User: The target is peptidyl-tRNA hydrolase from Wallemia mellicola: MSNNRPLIQIILRRDLLDLHSWTFGMLAAQTAHAATAVIQETHSDPLTQEYVSPDNLDKMRKTVLQTPDGESLVRLYQDILPLGKAKLWIEQPENIPTAIAIAPNKSKKIKDLLRHNGCVFF

The starting design is a 70-residue minibinder: SALDDPDDPPELRALKRQARRDYLEALARGEDPDVYLIARNASPEDREKFNAVAWFLEDFDDEVQEALAQ

Predicted starting complex, target first:
């Protein structure tokens, strides 16, 4: 039978890599920050419980997408909030947005929003 | 279905049809289809086609899940 499990989408801002000399490792840390935070913040949600359940620990499907810059990332975050729960990671001490993690979901509306906002797979 | 976009170039249409078959074959084997991996294998060196196939498979996954829920 289908194994359609809840999915986390992560959105990174591409300009950190291209314009601000961030490394792959620094970007990877941003995904880990955002994903960990959103899982903890939504730990009582049934979809998050399913996502981290023992049956799903070897899968925990994620997609990683990109927007061009910090302003586009923040606008996208605001557009996500009516559709679902999400974490916008703010890196300190610089106080800059770096990543979004959308709580575990099966939402077609979230997929449609991300595609129509021009997000591309990383 | 909406999956056959007549505006796609023939090569992209063929990639999407093969990706759909790969998805369905994984389901038939009792596996969890890996959209990311299927898209990467369909177009390992062309990022634009990779992205198009990945979004196509996300739409196809939605259609399959909607059908199974009925």
């Amino acid at each position: 039978m289908s194994n359609n499990r809840p999915l986390i989408q992560i959105i990174l801002r591409r300009d950190l890599l291209d314009l601000h000399s961030w490394t792959f490792g620094m970007l990877a840390a941003q995904t880990a920050h955002a994903a960990t935070a959103v899982i903890q913040e939504t730990h009582s949600d049934p979809l998050t419980q399913e996502y981290v359940s023992p049956d799903n620990l070897d899968k925990m499907r994620k997609t990683v997408l990109q927007t061009p810059d910090g302003e586009s990332l923040v606008r996208l975050y605001q557009d996500i909030l009516p559709l679902g729960k999400a974490k916008l990671w703010i890196e300190q001490p610089e106080n800059i947005p770096t990543a979004i993690a959308i709580a575990p979901n099966k939402s077609k509306k979230i997929k449609d929003l991300l595609r129509h906002n021009g997000c591309v797979f990383f | 279905s909406a999956l056959d976009d007549p505006d796609d170039p023939p090569e992209l249409r063929a990639l999407k049809r093969q990706a759909r078959r790969d998805y369905l074959e994984a389901l038939a084997r009792g596996e969890d289809p890996d959209v990311y991996l299927i898209a990467r294998n369909a177009s390992p060196e062309d990022r634009e086609k990779f992205n198009a196939v990945a979004w196509f498979l996300e739409d196809f996954d939605d259609e399959v899940q909607e059908a199974l829920a009925q």

Where do they meet?

Model: The site takes in the target's N-terminus, R61 and the strand from K62 to L65, the helix bearing K111, L114 and R115, and the tail from C119 to F122. It mixes hydrophobic side chains, exposed backbone and positive charges. The binder faces it mainly with helix 3, joined by Y36 from helix 2. All structures and outcomes here are computed predictions, not laboratory measurements.

User: What does the binder mutation D62E do?

Model: D62, in helix 3, rests against target K111 and forms a salt bridge with it. The mutation is predicted to be neutral, so the starting design remains the incumbent, the best so far. The longer E62 pairs with target K108 as well as K111. Other salt bridges appear, but binder E58 loses its bonds to K111, so gains and losses may cancel.

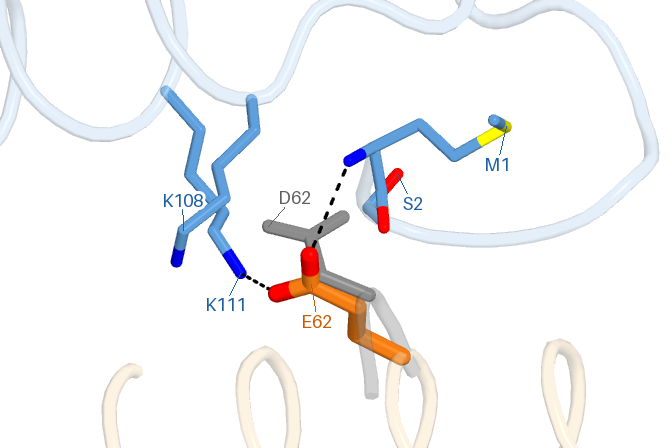
D62E with target K108 and K111, showing the old side chain in gray, the new in orange and target residues in blue. Throughout, dashed lines are the polar contacts of just the one model drawn; the description keeps to bonds found in a majority of the models.

User: And D62K?

Model: This reverses the charge paired with target K111. The variant ranks worse and is set aside. It yields no reliable binding pose, plausibly because lysine meets repulsion where either acid finds a partner.

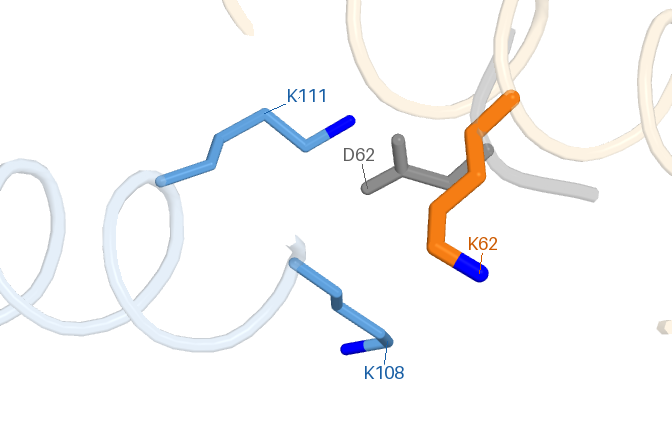
D62K with target K108 and K111.

User: What about E58M?

Model: E58, in helix 3, forms salt bridges with target R61 and K111, and also meets K111 through packing and a backbone hydrogen bond. The mutation is expected to help, and this variant becomes the incumbent. M58 lies against target T63 and F121, while binder D59 picks up a salt bridge to K111. Methionine probably adds nonpolar contact while its neighbor takes over the charge pairing.

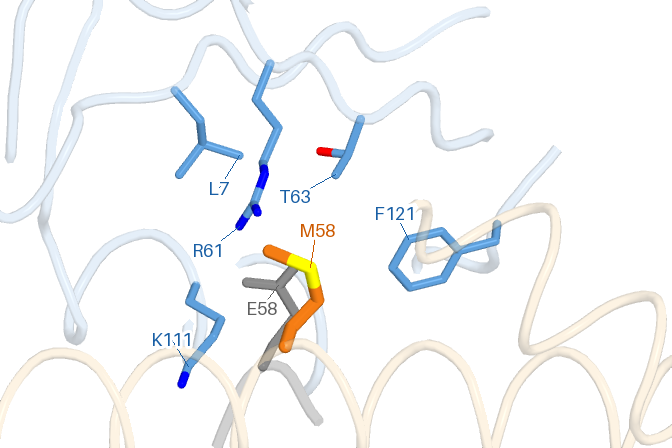
E58M with target R61, T63, K111 and F121.

User: How does L68F fare?

Model: L68, near the end of helix 3, only grazes target S2. The variant ranks about level with the incumbent and is not kept. F68 finds no lasting contact, so its ring seems to add nothing.

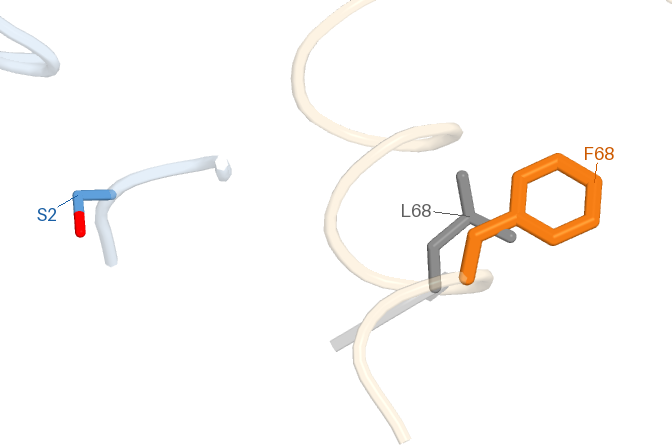
L68F with target S2.

User: And next door, A69T?

Model: A69 has no consistent partner on the target. The prediction is neutral, and alanine stays. T69 brushes target N4, and binder Y36 gains contact with target T63, apparently too little to matter.

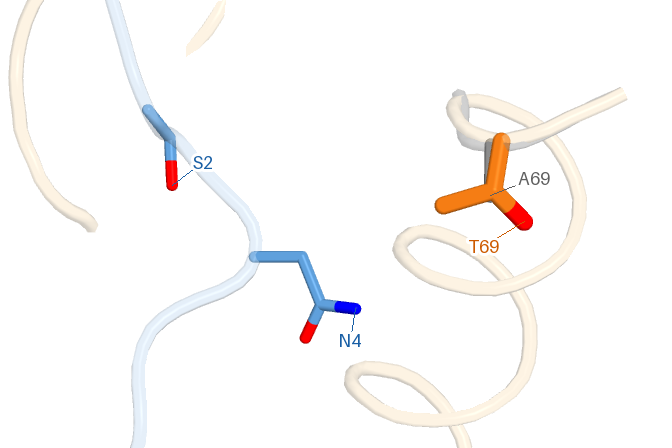
A69T with target S2 and N4.

User: What does L68Y do?

Model: Tyrosine replaces the leucine that skims target S2. It is expected neither to help nor to hurt, so the incumbent stands. Y68 does settle against S2, but contact with a probably flexible chain end may be worth little.

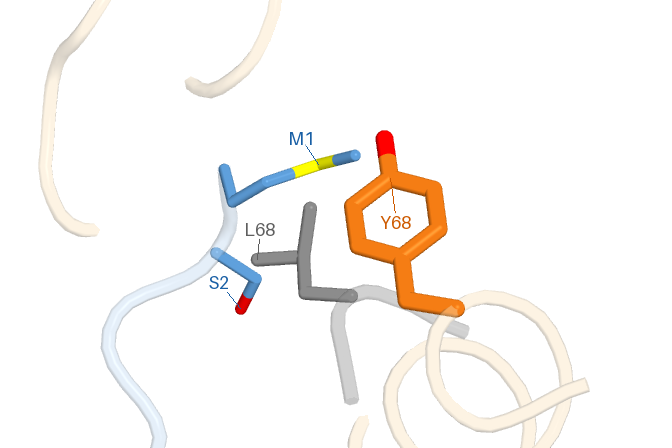
L68Y with target M1 and S2.

User: How about A69Q?

Model: A longer polar side chain replaces an alanine that holds no target contact. The ranking hardly moves, and the mutation is left behind. Q69 lightly touches target S2 and N4, and binder Y36 again meets target T63. The extra reach seems to offer no useful grip.

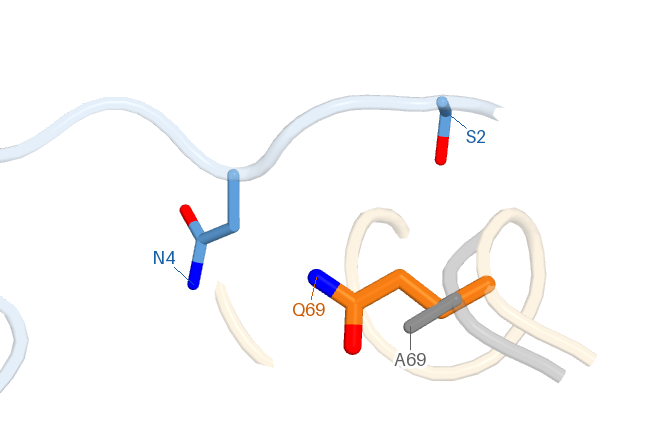
A69Q with target S2 and N4.

User: What happens with W55D?

Model: W55, in helix 3, nestles among target L65, K111, L114, R115 and F121 and hydrogen-bonds to the C119 backbone. The mutation is predicted to be strongly deleterious and is dropped. No dependable pose emerges. A small, charged aspartate probably cannot replace a broad ring among hydrophobic residues and the nonpolar stems of lysine and arginine.

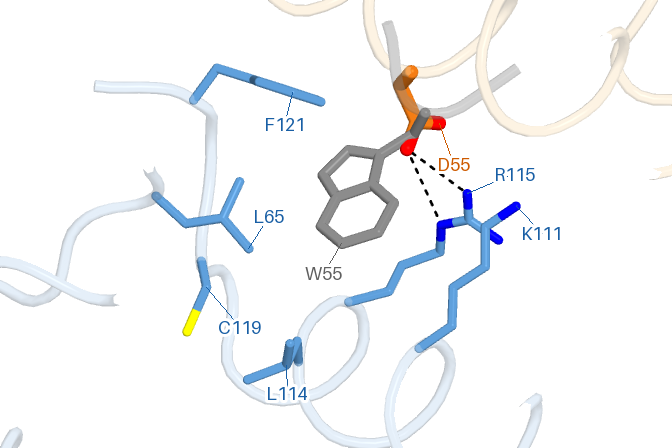
W55D with target L65, K111, L114, R115, C119 and F121.

User: And A69N?

Model: This puts a short amide in place of the unengaged alanine. It ranks about the same, leaving the incumbent unchanged. N69 grazes target N4, and binder Y36 touches target T63. As with threonine and glutamine, the position looks too peripheral to matter.

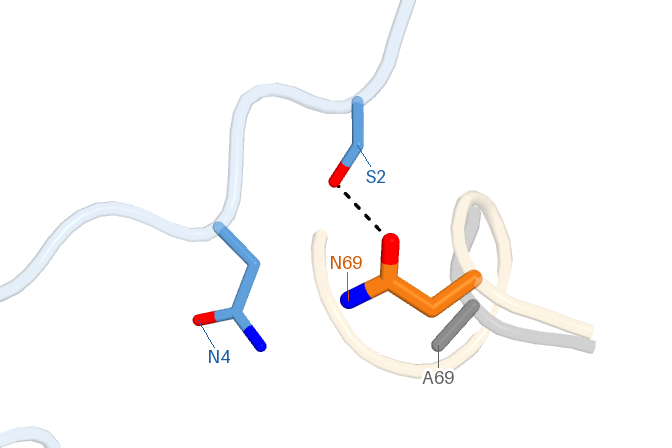
A69N with target S2 and N4.

User: What about Y36T, in helix 2?

Model: In the incumbent, Y36 hydrogen-bonds to the backbone of target V64 and leans on F121. The mutation is predicted to be neutral and is not adopted. T36 keeps only a faint touch on F121, and binder D61 loses its salt bridge to target R61. The contacts do not explain why these losses cost so little.

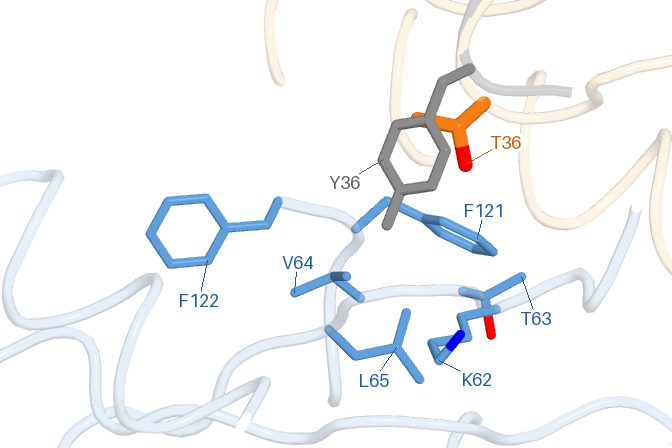
Y36T with target T63, V64, F121 and F122.

User: How does W55L compare with the incumbent?

Model: Leucine replaces the ring lodged among target L65, K111, L114, R115 and F121. This variant is expected to be a much weaker binder, so tryptophan stays. The binder cannot be placed with confidence, suggesting that hydrophobicity without tryptophan's size and shape is insufficient.

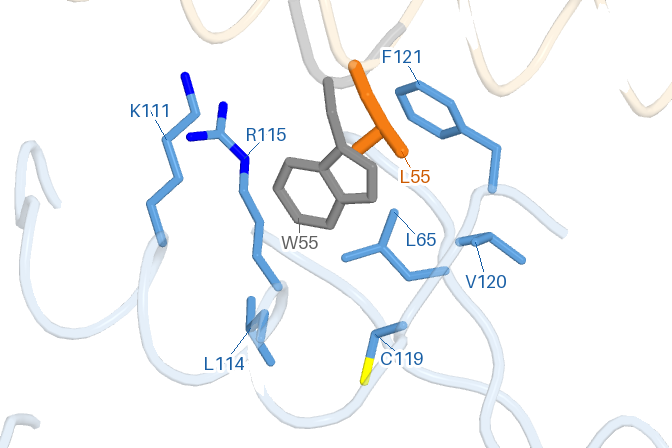
W55L with target L65, K111, L114, R115 and F121.

User: And Q65D?

Model: Binder Q65, in helix 3, rests against target N4. The variant ranks better and becomes the incumbent, carrying E58M with it. D65 contacts target N3 and N4 and hydrogen-bonds to the N4 backbone, while binder Y36 meets target T63. That last contact also appears in neutral variants, so the closer hold on the target's N-terminus is the likelier cause.

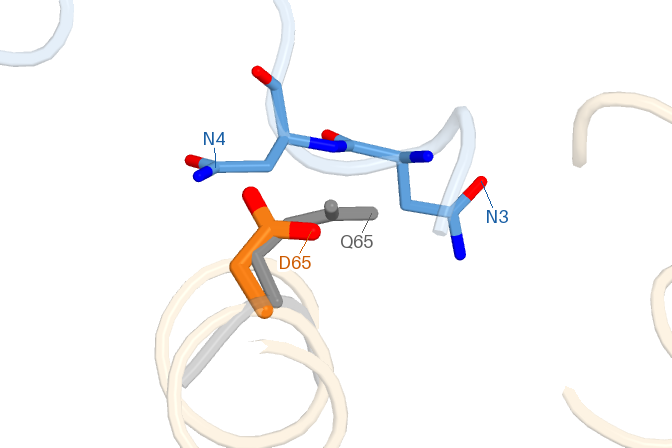
Q65D with target N3 and N4.

User: What does Y36Q do?

Model: Y36 now touches target T63 and F121 and bonds to the V64 backbone. The mutation is predicted to be beneficial and joins E58M and Q65D in the incumbent. Q36 hydrogen-bonds to the backbones of target V64 and F122 and packs against V64 and F121. Its amide can both donate and accept hydrogen bonds, and probably spans a gap too wide for threonine. Elsewhere, binder D32 gains contacts with target R5 and R61, while binder R47 and W55 lose their bonds to target backbone, so the effect may not be purely local.

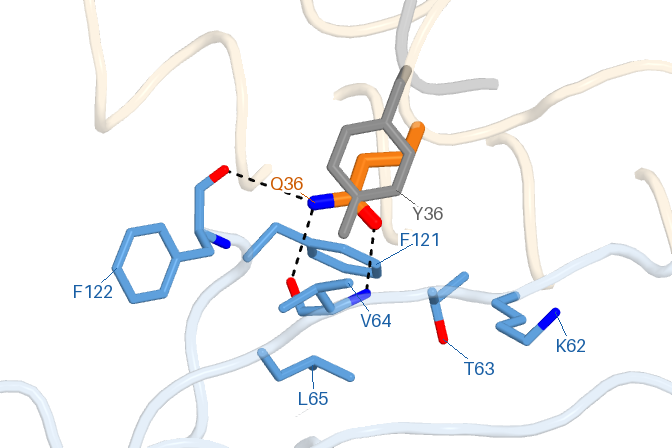
Y36Q with target T63, V64, F121 and F122.

User: What about D61R?

Model: Binder D61, in helix 3, forms salt bridges with target R5, R61 and K106, plus a backbone hydrogen bond with R5. The mutation is expected to hurt and is discarded. The new arginine presses against the target's own R61, and binder D32 and P33 lose contacts with that residue. Binder D65 gains a salt bridge to it, but repulsion and the lost pairings likely outweigh this.

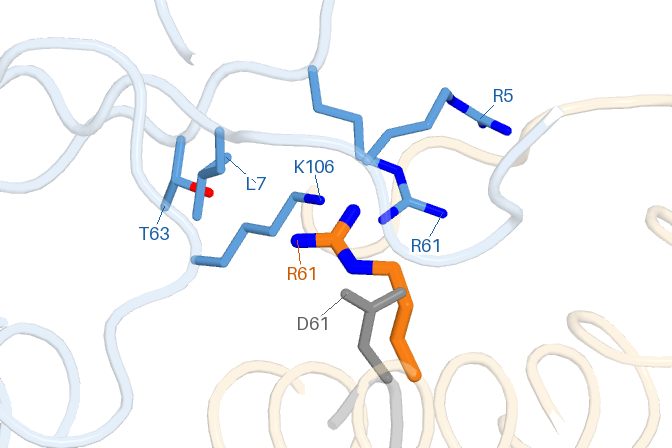
Binder D61R with target R5, R61 and K106.

User: And A2S?

Model: A2 sits in the binder's opening loop, with no persistent target contact. The ranking is essentially unchanged, and the incumbent stays. Serine finds no partner either, presumably being too far from the interface.

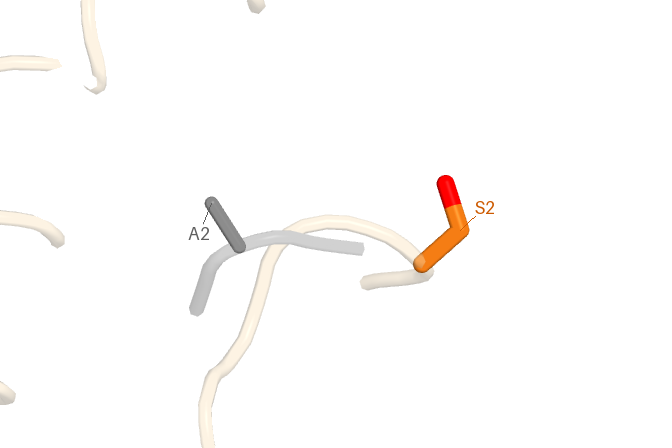
A2S, with the old binder laid onto the new pose and no target residue near enough to draw.

User: How does W55N fare?

Model: W55 still packs among target L65, K111, L114, R115 and F121. The variant ranks far worse and is not kept. Of those partners, N55 retains only R115, through packing and a backbone hydrogen bond. The binder shifts, and its Q36 trades the backbone of target V64 for that of K62. Like aspartate and leucine, asparagine is probably too small for the space.

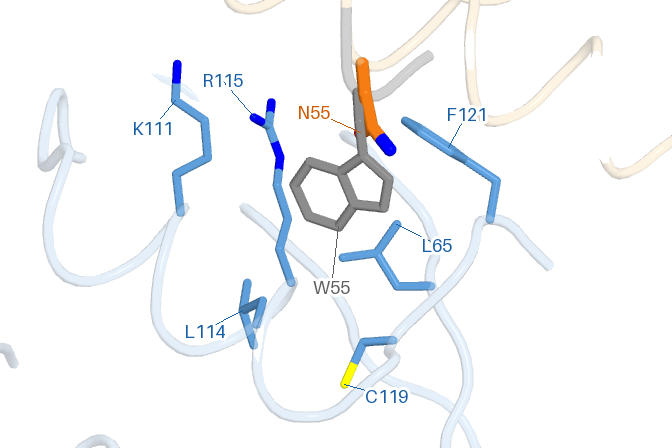
W55N with target L65, K111, L114, R115 and F121.

User: What happens with N51M?

Model: N51, in helix 3, lies against target V120 and hydrogen-bonds to the F121 backbone. The mutation is expected to hurt badly, so asparagine remains. No trustworthy pose results. Methionine cannot reproduce the amide's hydrogen bonding, and its length may also crowd the target's tail.

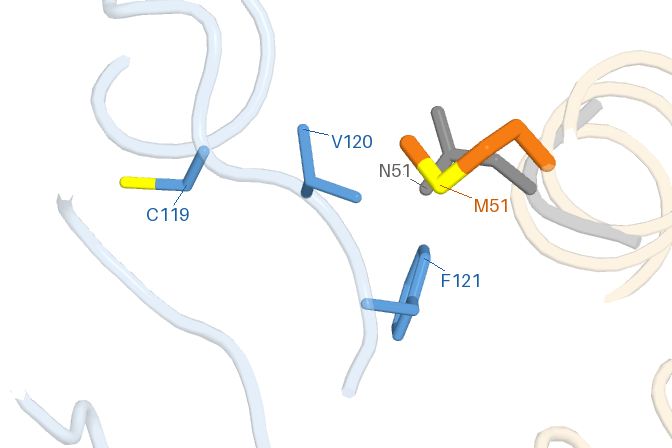
N51M with target C119, V120 and F121.

User: And A54K?

Model: A54, in helix 3, sits against target F121. The variant is expected to be a far weaker binder, and the incumbent holds. K54 still touches F121, but binder Q36 loses its hold on target V64, and binder P33 its backbone hydrogen bond with target R61. A long, charged side chain in a tight nonpolar spot probably disturbs the surrounding fit.

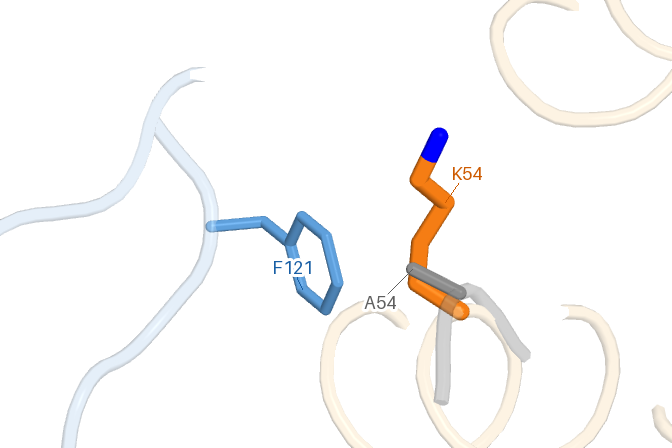
A54K with target F121.

User: Which design ranks best overall?

Model: The one carrying Y36Q, E58M and Q65D, which ranks far better than the start: SALDDPDDPPELRALKRQARRDYLEALARGEDPDVQLIARNASPEDREKFNAVAWFLMDFDDEVDEALAQ

Its interface is predicted with confidence. In this complex, binder M58 lies against target L7, and binder D65 forms salt bridges with target R5 and K106, so a residue's partners can change as mutations accumulate.

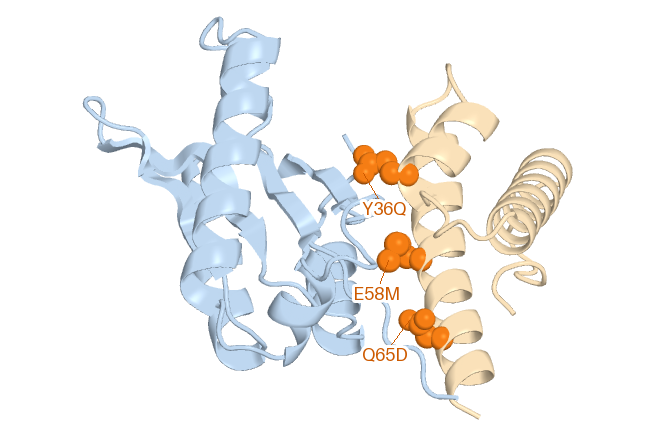
The whole final complex, with the target pale blue, the binder pale orange and side chains that differ from the start as orange spheres.

User: So what does this target want from a binder?

Model: The predictions favor a close-fitting core around target F121. On the binder, that means tryptophan at 55, reaching target L65 and L114, a small alanine at 54, and nonpolar methionine over glutamate at 58. They also favor amides that engage exposed target backbone: asparagine at 51 for F121, and glutamine at 36 for V64 and F122.

Around that core, acids at binder positions 61, 62 and 65 suit the positive rim of target R5, R61, K106 and K111. Binder D32, D59 and E66 also form salt bridges, though no variant tests them directly. Positions 2, 68 and 69 appear indifferent to the substitutions tried.

The predictions argue against shrinking binder W55, putting methionine at 51 or lysine at 54, and placing positive charge at 61 or 62.